A binder for this site on the DUF7770 domain-containing protein from Aspergillaceae had to cover greasy side chains on strands and loops while accommodating the acidic and basic residues among them. Every structure here was computed rather than measured, as was every verdict on whether a change helped, hurt or made no difference.

The target sequence: MNFQPPTFQAVRFIRSTEKETILNSNVLLLYAVGGETLSEGGNHWCLYLDIGLGQSVCIDITPSYNVPGVKIPGGSKAFMLISILPSLSFVSAKKSVGMQVRAGAKVKDFVDLLIQKNRHRYKFNAQGQGCRYWTDDQITLFQKSGLIVNSSQILEAREAILTKYPSLVRYPLVIGNYY

The starting minibinder, 63 residues long: NEFDLEDFTEEEKELFFLVVSKIRYRNGNNFEFDEEEIKIRFNMDEEELKKFIKKIKEYLKSQ

The first mutant carried p.Ser21Ala in helix 1, where serine had only grazed the target's Pro63, Tyr65, Asn66 and Phe79. It was a far better predicted binder and became the baseline, the design on which further mutants were built. Ala21 settled against target Ser64, and neighbouring binder Lys22 gained a hydrogen bond to target Thr62. Alanine probably suited both the helix and this close approach better than a hydroxyl did.

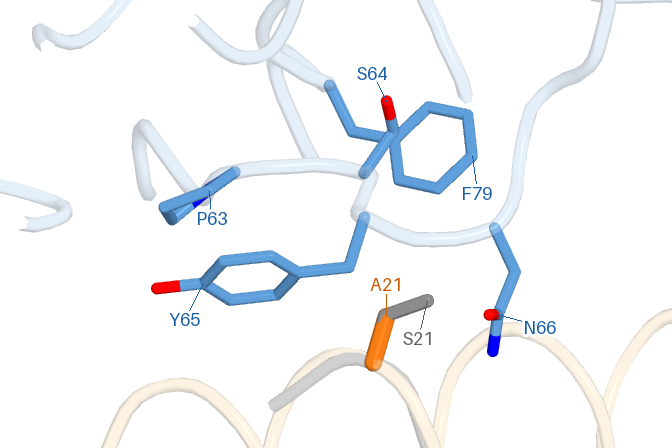
The p.Ser21Ala site, with the old side chain gray, the new one orange, and target residues including Ser64 and Phe79 blue. Throughout, dashed lines are the polar contacts of just the one model drawn; the text counts only contacts that most of the models share.

One turn along, p.Tyr25His replaced a ring that lay against target Leu38, His44 and Pro63 and hydrogen-bonded to His44. The result was a poorer predicted binder. Histidine kept those neighbours and added target Thr62, but lost the hydrogen bond, perhaps because of its shorter reach.

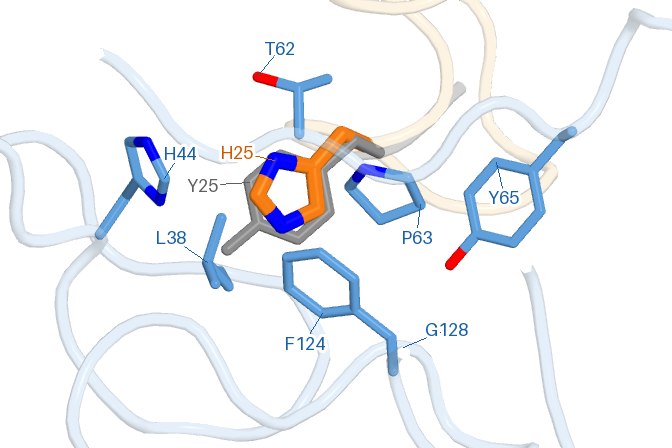
p.Tyr25His among target Leu38, His44, Thr62 and Pro63.

Another mutant combined p.Lys13Glu and p.Leu15Glu in helix 1 with p.Arg41Phe in helix 2. Lys13 had no lasting partner, Leu15 touched target Arg15, and Arg41 formed a hydrogen bond with target Tyr48 and a salt bridge with Asp60. This was a far poorer predicted binder. Glu15 paired with target Arg15, while Phe41 traded arginine's polar links for contact with target Ile14. That trade may have been costly, but it was not tested alone.

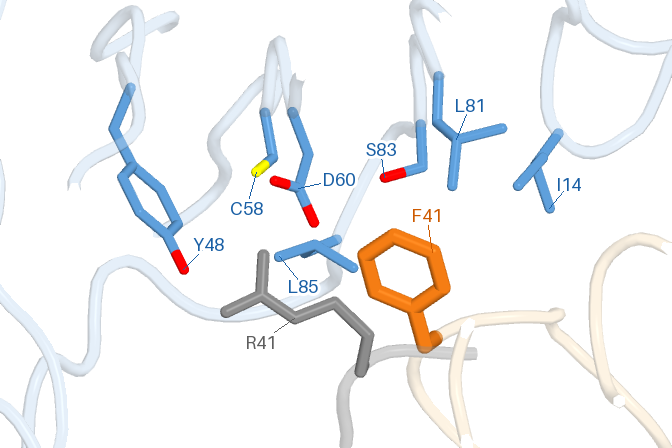
p.Arg41Phe with target Ile14, Tyr48 and Asp60.

Next came p.Phe17Leu, p.Arg24Leu and p.Ile40Leu. In helix 1, Phe17 nestled against target Phe3, Pro5, Pro6 and Val67, and Arg24 against Tyr65; Ile40 in helix 2 skimmed target Leu85. Together they made a much poorer predicted binder. Leu17 no longer reached Val67, Leu24 moved from Tyr65 to Val67, and Leu40 stayed peripheral. Aromatic rings stack well on prolines, so removing Phe17 was one plausible cause.

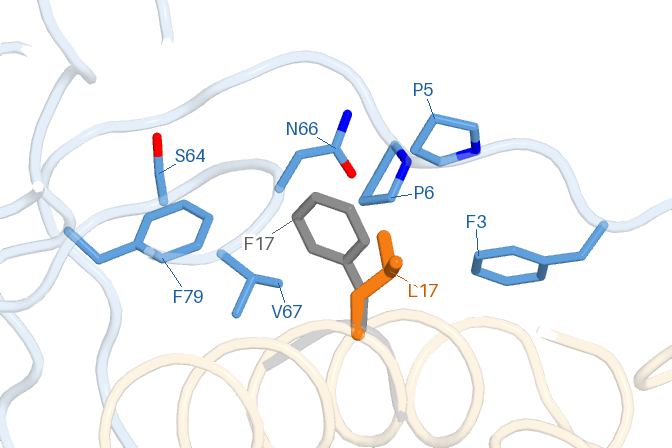
p.Phe17Leu beside target Phe3, Pro5, Pro6 and Val67.

In helix 3, p.Glu48Arg reversed the charge of a residue salt-bridged to target Arg15. A far poorer predicted binder resulted. Two positive side chains now sat close together, and the backbone of binder Phe42 lost its hydrogen bond to Arg15. Repulsion likely unsettled this part of the interface.

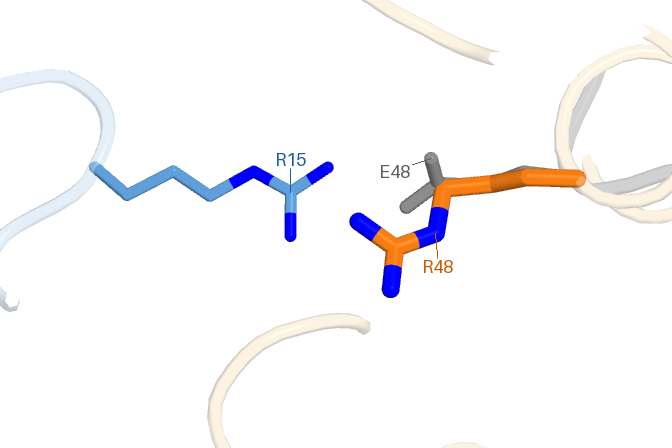
p.Glu48Arg and target Arg15.

The substitutions p.Glu2Phe, p.Leu18Gly and p.Glu48Val arrived together. Glu2, in the opening loop, brushed target Asn2; Leu18 in helix 1 covered target Arg12, Ile14, Phe79 and Leu81; Glu48 paired with target Arg15. The mutant was a far poorer predicted binder. Phe2 and Val48 found no steady partners, and Gly18 scarcely reached Leu81. Lost hydrophobic cover, glycine's flexibility and the broken salt bridge could each have contributed.

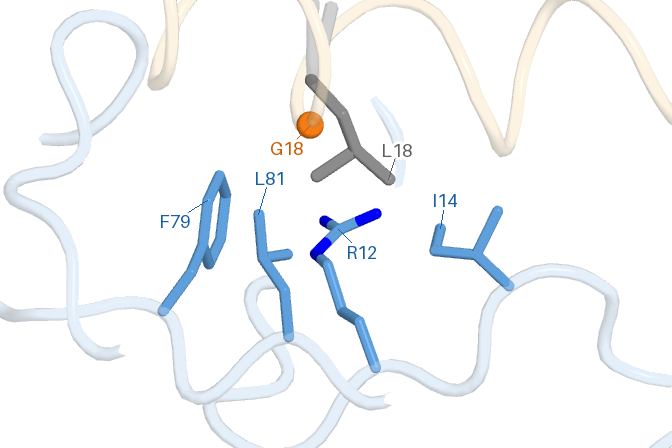
p.Leu18Gly with target Arg12, Ile14, Phe79 and Leu81.

With p.Phe3Lys, the opening loop exchanged a ring that rested on the target's own Phe3. This made a poorer predicted binder. Lysine held no stable contact, suggesting that the aromatic pairing had been useful and that a new contact between binder Tyr59 and target Met1 did not compensate.

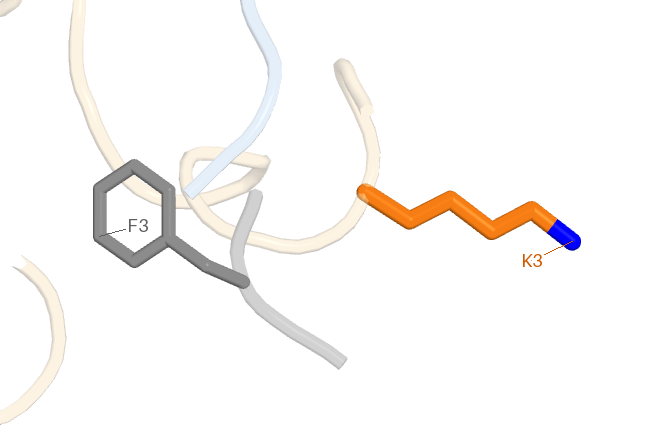
p.Phe3Lys, with the old binder overlaid on the new pose and no target residue near enough to draw.

The trio p.Phe16Asn, p.Met44Tyr and p.Tyr59Ser altered helix 1, a loop and helix 3, respectively. Phe16 and Tyr59 had no regular target contact, and Met44 only brushed target Arg15. The outcome was a far poorer predicted binder that could not be placed reliably on the target. The contacts did not explain this; the binder's own fold may have suffered.

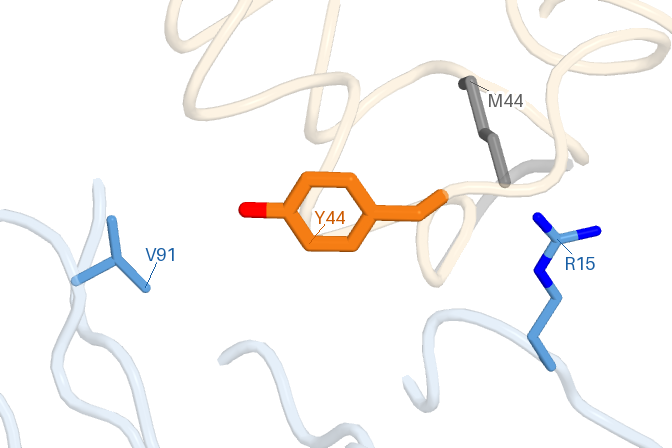
p.Met44Tyr overlaid on the earlier pose, near target Arg15 and Val91.

Back in helix 1, p.Lys22Ser shortened a side chain that salt-bridged to target Asp60 and both touched and hydrogen-bonded to Thr62. It was a comparable predicted binder, and the baseline stayed. Ser22 made no lasting contact, but binder Arg26 shifted from target Glu36 to His44 and Asp60. Its replacement salt bridge probably offset the loss.

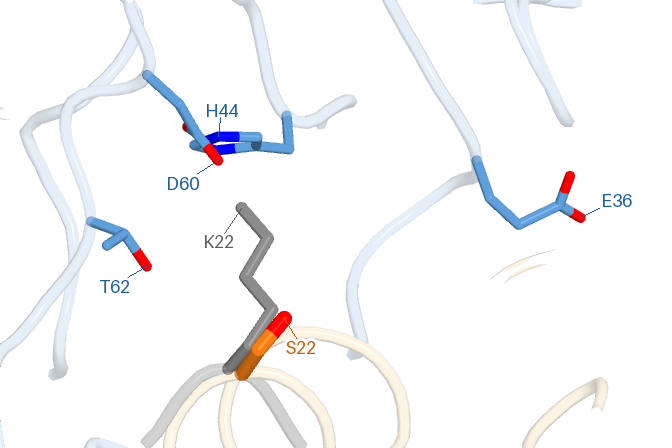
p.Lys22Ser with target Glu36, His44, Asp60 and Thr62.

A further mutant joined p.Phe3Pro, p.Leu15Ala and p.Phe17Leu. Both binder phenylalanines had leaned on target Phe3, with Phe17 also meeting target Pro5, Pro6 and Val67, while Leu15 lay against target Arg15. It proved a much poorer predicted binder, with no dependable bound position. Trimming several hydrophobic side chains at once plausibly left too little contact surface.

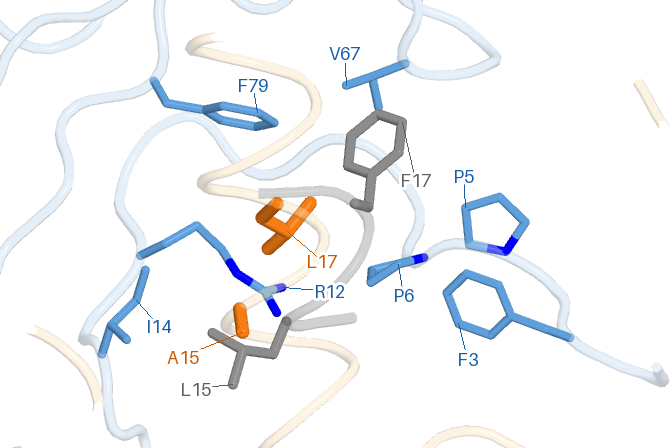
p.Phe17Leu and p.Leu15Ala with target residues including Phe3, Pro6 and Ile14.

Helix 1 then received p.Glu14Lys, p.Leu18Val and p.Tyr25His. Glu14 had touched target Pro6, Leu18 the target patch around Phe79 and Leu81, and Tyr25 target Leu38, His44 and Pro63. This was a better predicted binder, and all three substitutions joined Ala21 in the baseline. Lys14 kept Pro6, while Val18 kept Phe79 and Leu81 but released target Arg12 and Ile14. His25 retained its packing and hydrogen-bonded to the backbone of target Gly128 instead of His44. Binder Arg41 also switched its hydrogen bond from target Tyr48 to Ser83. Since histidine alone had been unfavorable, its companions may have reseated the helix or simply outweighed it.

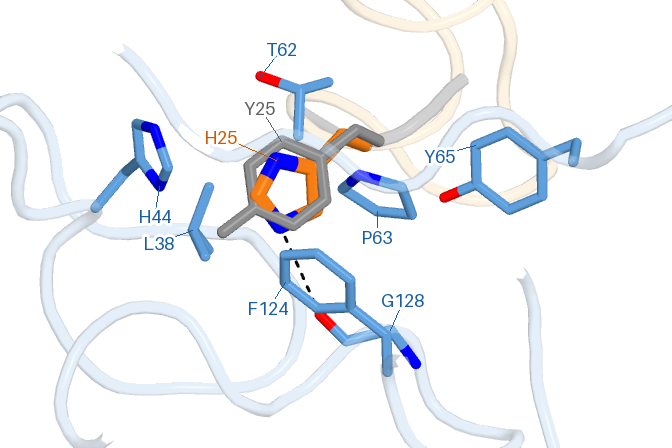
p.Tyr25His with target Leu38, His44, Pro63 and Gly128.

On that baseline came p.Leu5Phe, p.Asn27Gln and p.Phe42Glu. Leu5 in the opening loop contacted target Phe3, Asn27 in helix 1 grazed target Ser39, and Phe42 in helix 2 covered target Ile14 while its backbone bonded to Arg15. The combination was a far poorer predicted binder. Phe5 and Gln27 lacked steady partners, and Glu42 kept only the backbone bond. Binder Lys22 also lost its salt bridge to target Asp60. Placing a charge near greasy Ile14 may have been part of the problem.

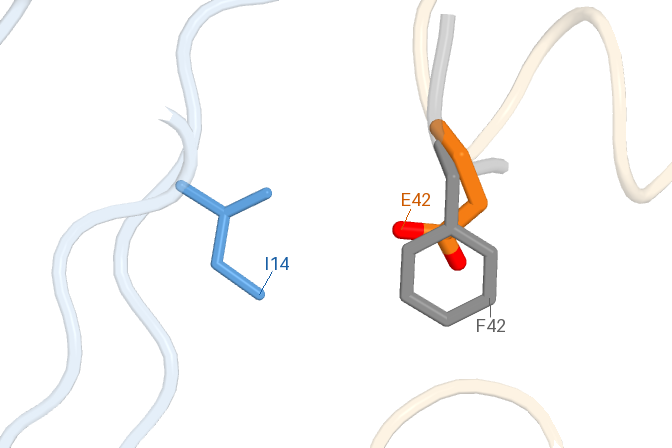
p.Phe42Glu beside target Ile14.

The single substitution p.Met44Arg changed a loop residue in faint contact with target Arg15. It gave a far poorer predicted binder whose placement was uncertain. Repulsion from Arg15 was possible, although a structural role for methionine would also fit the earlier mutant containing Tyr44.

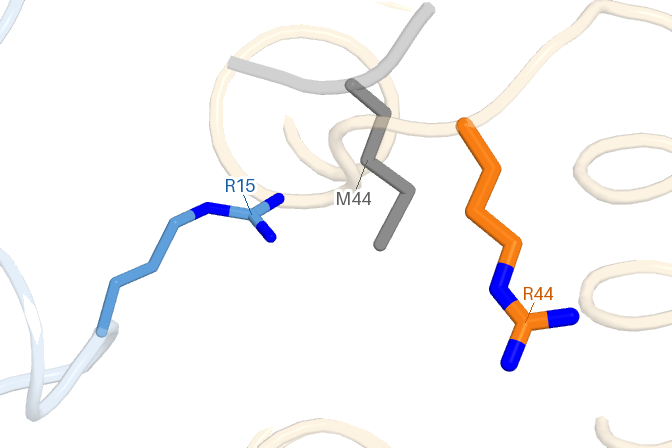
p.Met44Arg overlaid on the earlier pose, beside target Arg15.

Another set comprised p.Phe3Trp, p.Asp4Arg and p.Lys22Glu. The two loop residues had touched target Phe3 and Asn2, respectively, and Lys22 engaged target Asp60, Thr62 and Leu81. A much poorer predicted binder emerged, without a trustworthy bound arrangement. Unlike the tolerated serine, Glu22 might have repelled Asp60, though the loop changes could also have been responsible.

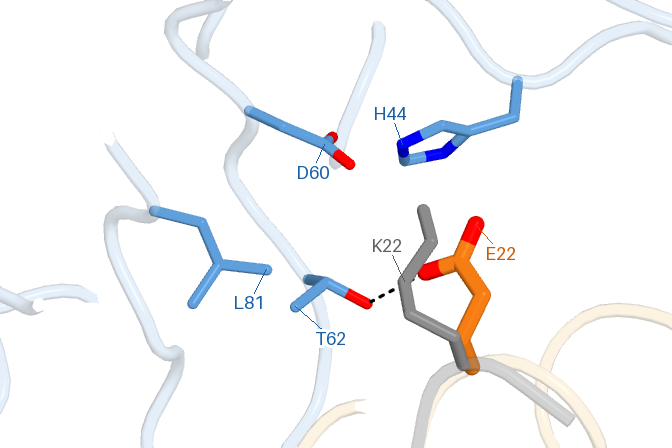
p.Lys22Glu with target His44, Asp60, Thr62 and Leu81.

Early in helix 1, p.Glu11Asn replaced a hydrogen-bond partner of target Ser16. The mutant was a far poorer predicted binder and had no convincing position on the target. Shorter, uncharged asparagine may have missed Ser16 and lost attraction to nearby target Arg15, but no modelled contacts could confirm this.

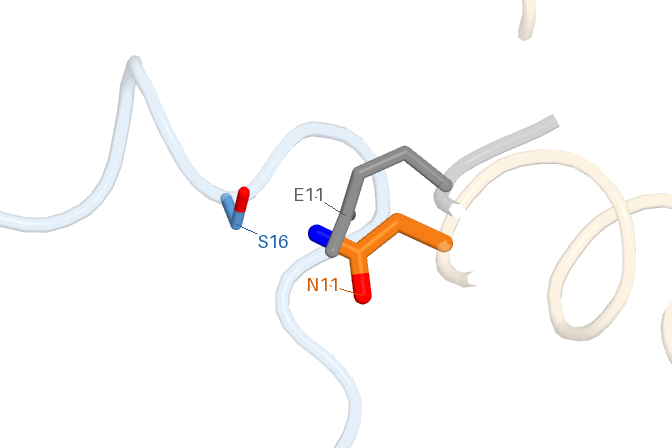
p.Glu11Asn overlaid on the earlier pose, next to target Ser16.

The best design overall carried p.Glu14Lys, p.Leu18Val, p.Ser21Ala and p.Tyr25His. It was a far better predicted binder than the start, with a confidently modelled interface.

Its sequence: NEFDLEDFTEEEKKLFFVVVAKIRHRNGNNFEFDEEEIKIRFNMDEEELKKFIKKIKEYLKSQ

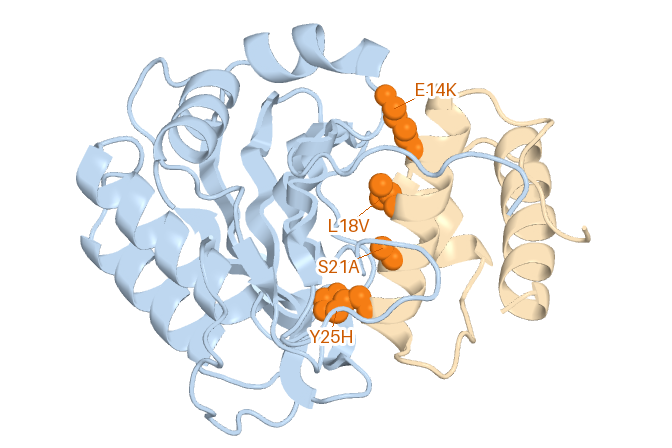
The whole final complex, with the target pale blue, the binder pale orange and side chains that differ from the start as orange spheres.

The predictions favored an interface built around binder helix 1, with a small alanine at position 21 as the clearest single gain. Individual substitutions also supported phenylalanine at 3 against target Phe3, glutamates at 11 and 48 facing target Ser16 and Arg15, and methionine at 44. Target Asp60 appeared to want a positive partner, available from binder positions 22, 26 or 41. Position 25 suited a hydrogen-bonding ring, with histidine favored only alongside Lys14 and Val18.

Less directly, combined mutants pointed to aromatic rings at binder positions 17 and 42, and a branched hydrophobic residue at 18 over target Phe79 and Leu81. The predictions argued against stripping that hydrophobic cover, bringing positive charge near target Arg15 and, more tentatively, pointing an acid at target Asp60.